Substitutions in a minibinder against a bacterial flavodoxin-like protein

The target was a bacterial flavodoxin-like domain-containing protein.

Target sequence: MDYQIAYLDVYGNAGVLADEIQTILAGTELVDLNKQEISDDADVYLLVFEITQAAIPLKIADVLENLEGKTILCCVTCGMALHESKDIIEHSLLPFIPDECDYRGTFFCPGQIPASVMDTVQTALDENPENQRAKTMLEAFQHSMNHPDTDDLRELRRFIQESGI

Starting binder sequence: MKTIKELNREIFELVEELEKLGSLEALYFLFELAKNMKKEKVEKEEKGEPTEEGWKEIYEKAIEKLKEALKKLQ

However plausible, the structures and binding effects described here were computed, not measured.

1. With L27D/L33Y in place, the binder was predicted to bind far worse than the starting design. In helix 2, Leu27 had rested on target Val117 and Thr120, whereas Asp27, in a shifted pose, hydrogen-bonded to the backbone of target Gln53 and Ala54. Position 33 made no steady contact either way, and the responsible substitution could not be singled out.

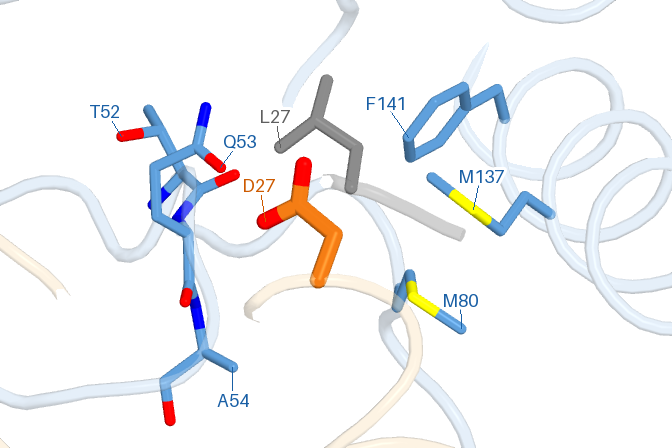
L27D near target Gln53, Ala54 and Met137, with the old binder overlaid on the new pose (old side chain gray, new orange, target residues blue). Here and below, any dashes link polar atoms that lie close in one sampled model; the text follows the consensus of the predictions, so the two can differ.

2. N8L/L24F/K38R was predicted to leave the binder better able to bind, and became the running best. In helix 1, Leu8 exchanged the asparagine's backbone hydrogen bond to target Ile56 for contact with target Ser92, Pro95 and Phe96. In helix 2, Phe24 extended to target Arg133 and Met137, while Arg38 lay against target Ala81, Glu84 and Ile88. The pose shifted, and binder Arg9 formed salt bridges with target Asp62 and Glu65. Better nonpolar coverage may have helped, though no substitution was isolated.

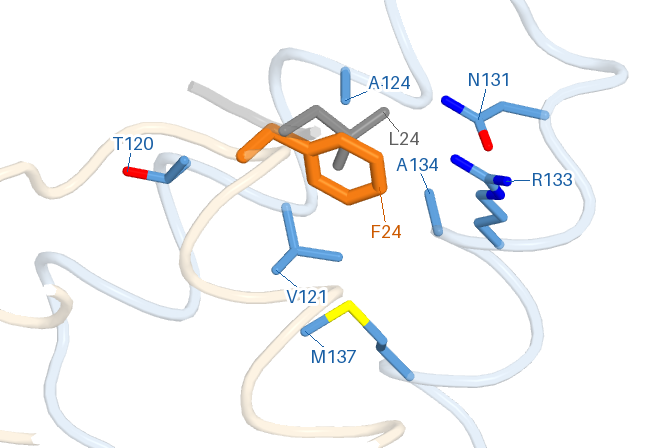
L24F beside target Val121, Ala124, Arg133, Ala134 and Met137.

3. Modelling estimated that E19D/L27D/L33Y greatly diminished binding relative to the running best. Asp19 gained a hydrogen bond to target Gln53, Asp27 again left target Val117 and Thr120 for the backbone of Gln53 and Ala54, and Tyr33 made no steady contact. The added hydrogen bonds apparently did not offset the cost of the combination.

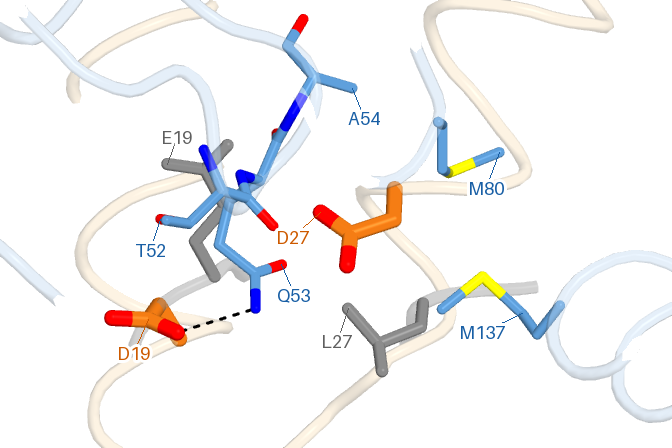
L27D and E19D near target Gln53, Ala54 and Met80, with the old binder overlaid on the new pose.

4. F24V/Y28F/R38G pushed predicted binding neither up nor down appreciably, and was not retained. Val24 reached only target Thr120, but Phe28 took over the patch vacated by Phe24, including target Val121, Ala124 and Ala134. This suggested that either position could supply the ring. Gly38 merely grazed target Glu84 and Ile88, so the arginine seemed dispensable here.

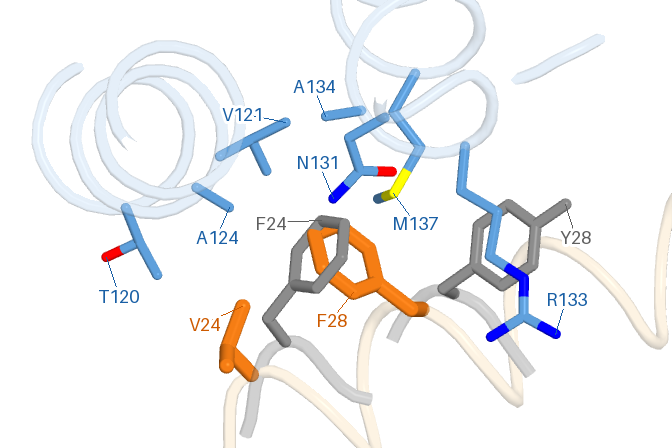
Y28F and F24V beside target Thr120, Val121, Ala124 and Met137.

5. The computed outcome of F12K/Y28M was a strongly destabilized complex. In helix 1, Phe12 had filled a largely nonpolar site formed by target Ala55, Ile56, Leu58, Ala61, Ser92 and Phe96. Lys12 no longer reached Ala61, Ser92 or Phe96. Because Met28 kept the tyrosine's partners, target Arg133 and Met137, replacing the Phe12 ring with a charged chain seemed the likelier cause.

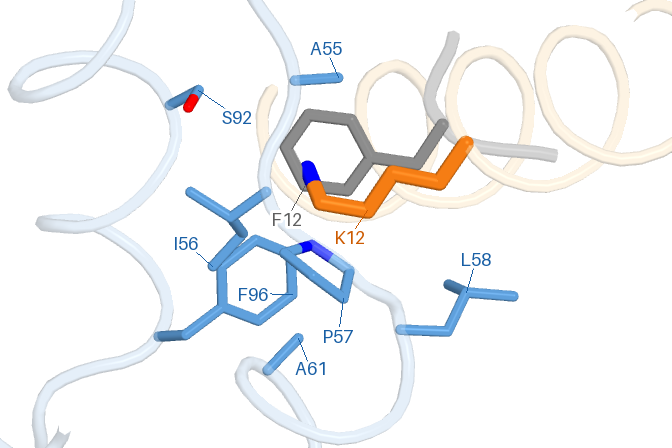
F12K among target Ala55, Ile56, Leu58 and Phe96.

6. The F12Q/L27M mutant's engagement with the target was predicted to fade. Met27 preserved contact with target Val117 and Thr120, but Gln12 lost target Ala61, Ser92 and Phe96. A neutral polar chain thus also appeared a poor replacement for the ring.

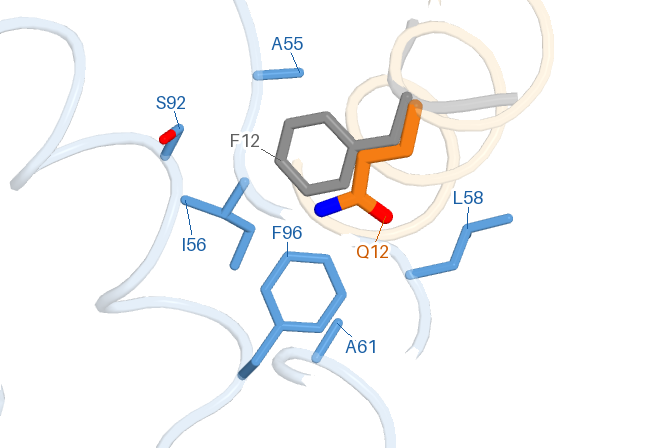
F12Q among target Ala55, Leu58, Ala61 and Phe96.

7. With F12Q/Y28F/M37I in place, the binder was expected to bind worse. Phe28 kept target Arg133 and Met137, and Ile37 touched target Ala54. Gln12 reached target Pro57 but again missed Ala61, Ser92 and Phe96, a recurring loss that pointed to position 12.

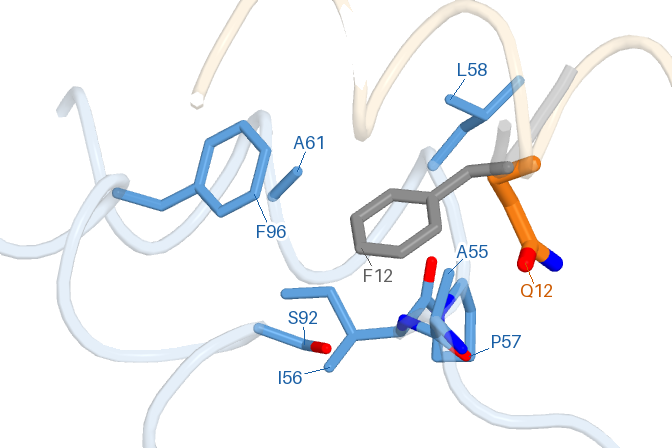
F12Q beside target Ile56, Pro57, Leu58 and Phe96.

8. F12R/Y59L was predicted to leave the binder far less able to bind. Arg12 retained only target Leu58. In helix 3, Leu59 lost the tyrosine's contact and hydrogen bond with target His91. Both losses may have contributed, the former agreeing with the earlier Phe12 mutants.

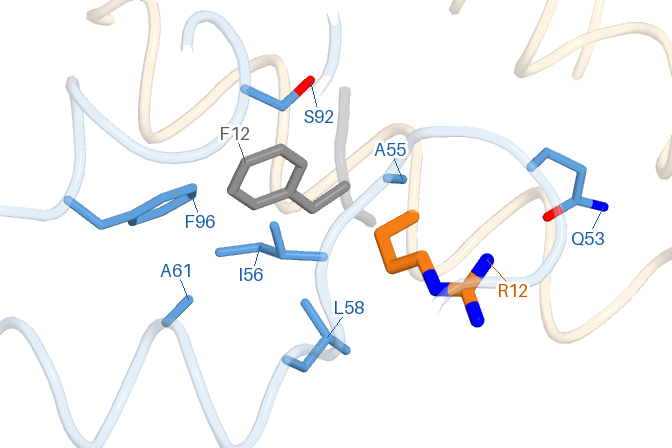
F12R near target Ala55, Leu58 and Phe96.

9. Modelling estimated that R9N/F24Q/R38K sharply diminished binding. Asn9 lacked the salt bridges to target Asp62 and Glu65, and Gln24 touched only target Thr120 as the pose shifted. Lys38 gained a salt bridge to target Glu84, which apparently could not compensate. Unlike in mutant 4, no neighbouring ring took over from Phe24.

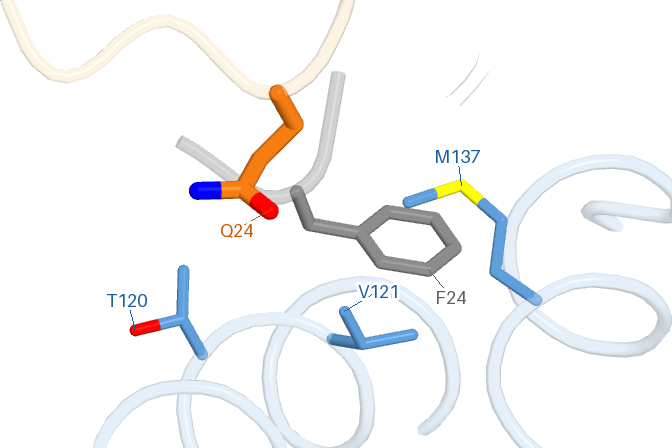
F24Q near target Thr120, Val121 and Met137, with the old binder overlaid on the new pose.

10. L8P/F24D pushed predicted binding steeply downward. The pose shifted, with Pro8 keeping only target Phe96 and Asp24 reaching only target Thr120. Proline tends to disrupt helices and a carboxylate suits nonpolar surfaces poorly, so either could have been responsible.

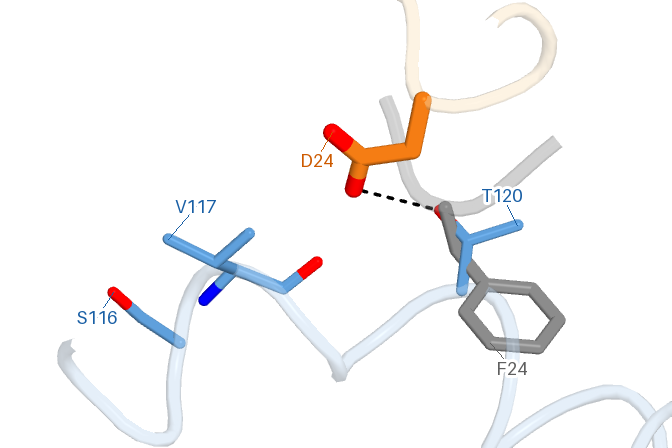
F24D near target Val117 and Thr120, with the old binder overlaid on the new pose.

11. E16D/L27F/Y59R left the modelled complex about as stable as the running best, and was not retained. The shorter Asp16 lost its hydrogen bond to the backbone of target Leu58. Phe27 met target Thr52, Met80 and Val117, and Arg59 hydrogen-bonded to the backbone of target His91. These positions seemed adaptable, although gains and losses may have cancelled.

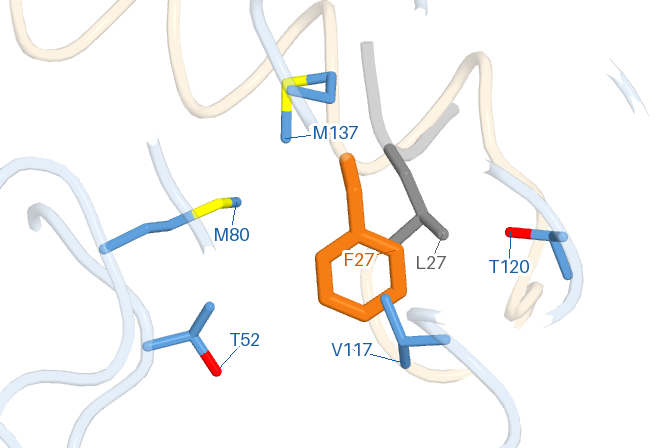
L27F among target Thr52, Met80 and Val117.

12. The L27D/A69G mutant's engagement was predicted to intensify, and it became the running best. Asp27 stayed against target Val117 and hydrogen-bonded to target Thr120, whose hydroxyl suits a carboxylate. Position 69, in helix 3, made no steady contact before or after. Mutants 1 and 3 had also carried Asp27, but with L33Y and facing target Gln53, so its value probably depended on context. An indirect contribution from Gly69 could not be excluded.

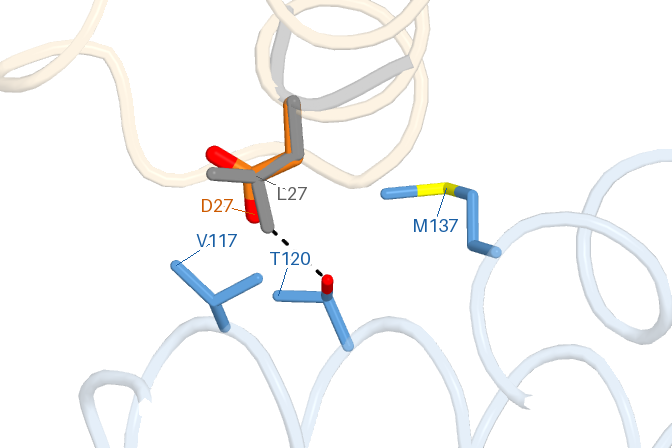
L27D beside target Val117, Thr120 and Met137.

13. With V15M/W55Q in place, the binder was expected to bind far worse than the new running best. Met15 kept target Ala55 and added Ala54. In helix 3, however, Gln55 lost the tryptophan's contacts with target Ile88 and His91, including a hydrogen bond to the histidine. Removal of the broad indole ring was the more evident explanation.

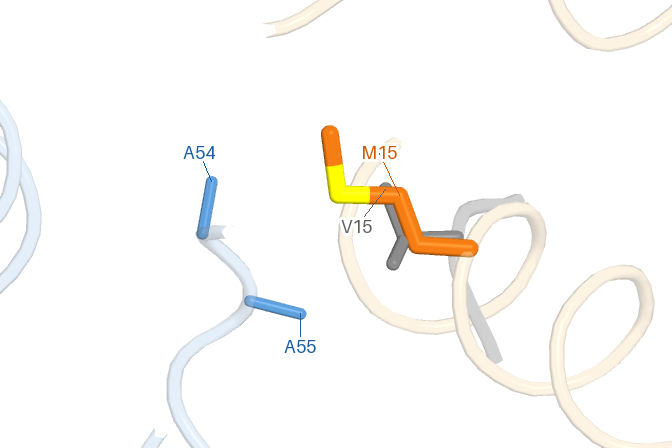
V15M beside target Ala54 and Ala55.

14. W55L/Y59Q was predicted to leave the binder less able to bind. Both original aromatic residues had touched and hydrogen-bonded to target His91, and neither replacement made steady contact. Nonpolar character alone seemed insufficient at position 55.

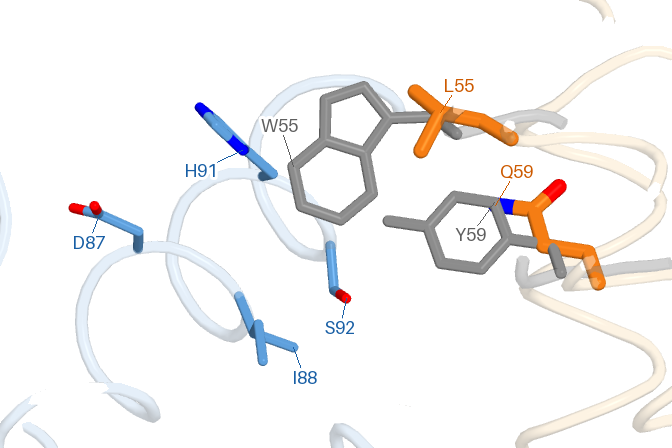
W55L and Y59Q near target Ile88, His91 and Ser92.

15. Modelling estimated that E13D/D27N diminished binding. The shorter Asp13, in helix 1, scarcely reached target Leu58, while Asn27 kept both the contact with target Val117 and the hydrogen bond to target Thr120. These small contact changes did not clearly explain the result.

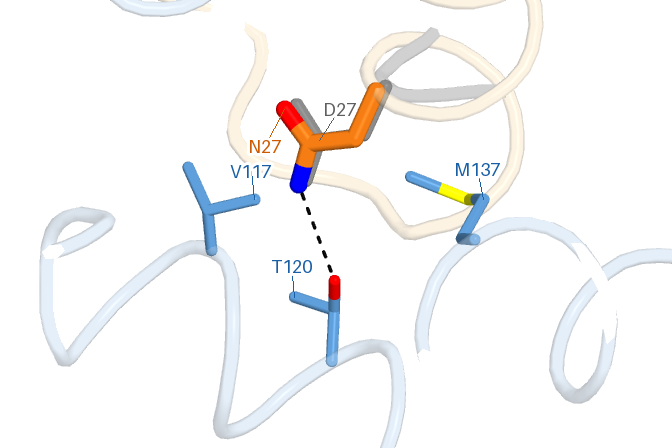
D27N beside target Val117, Thr120 and Met137.

16. K5L/F31D pushed predicted binding far downward. In helix 1, Leu5 kept target Pro95 and Phe96 but lost the salt bridge to target Glu65. In helix 2, Phe31 had nestled among target Met80, Thr136, Met137, Ala140 and Phe141, of which Asp31 retained only Met80. Putting a charge at this hydrophobic site was probably costly, though the lost salt bridge may also have mattered.

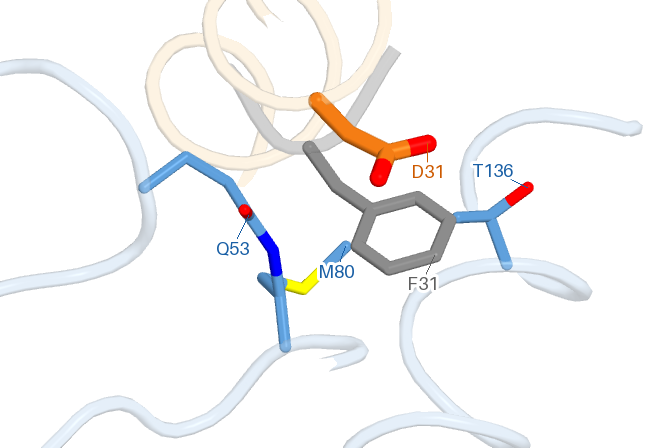
F31D near target Gln53, Met80 and Thr136, with the old binder overlaid on the new pose.

17. The computed outcome of L8A/E16V was a destabilized complex. Ala8 kept target Phe96 but fell short of Ser92 and Pro95, and Val16 lost the hydrogen bond to the backbone of target Leu58. Since mutant 11 had tolerated losing that bond, the smaller side chain at position 8 was the likelier cause.

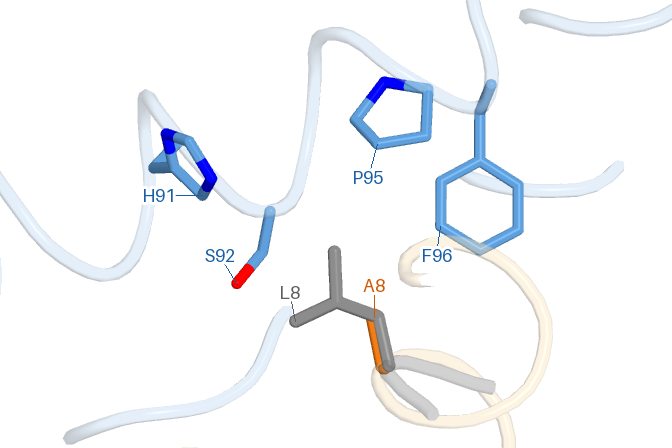
L8A near target Ser92, Pro95 and Phe96.

The best design overall was mutant 12, which carried N8L/L24F/L27D/K38R/A69G. It was predicted to bind far better than the starting design, with a confidently modelled interface.

Final binder sequence: MKTIKELLREIFELVEELEKLGSFEADYFLFELAKNMRKEKVEKEEKGEPTEEGWKEIYEKAIEKLKEGLKKLQ

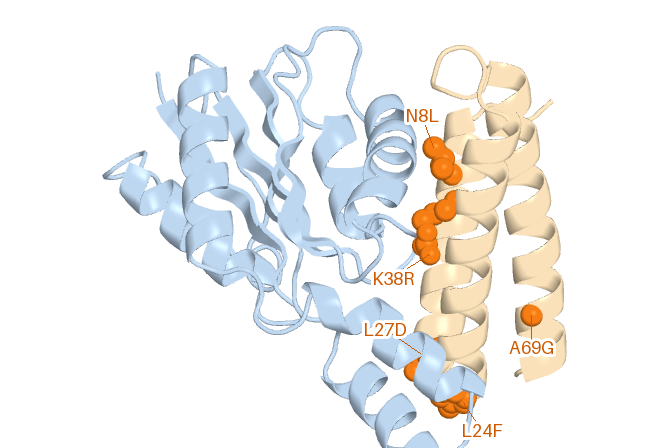
The final complex, with the target pale blue, the binder pale orange and side chains differing from the start as orange spheres.

Although the substitutions were always tested in combination, the predictions favored large hydrophobic side chains at the main points of contact. These were binder Leu8 and Phe12 around target Phe96, binder Phe31 against target Met137 and Phe141, and a phenylalanine at binder position 24 or 28 over target Val121 and Ala134. Binder Trp55, supported by Tyr59, provided an aromatic, hydrogen-bonding partner for target His91.

Among polar contacts, the predictions favored binder Lys5 and Arg9 facing the acidic patch of target Asp62 and Glu65, and binder Asp27 when it could reach target Thr120. Binder positions 16 and 38 appeared more forgiving. They disfavored mutants with polar or charged residues at binder positions 12, 24 and 31, alanine or proline at 8, loss of the tryptophan at 55, or L27D paired with L33Y.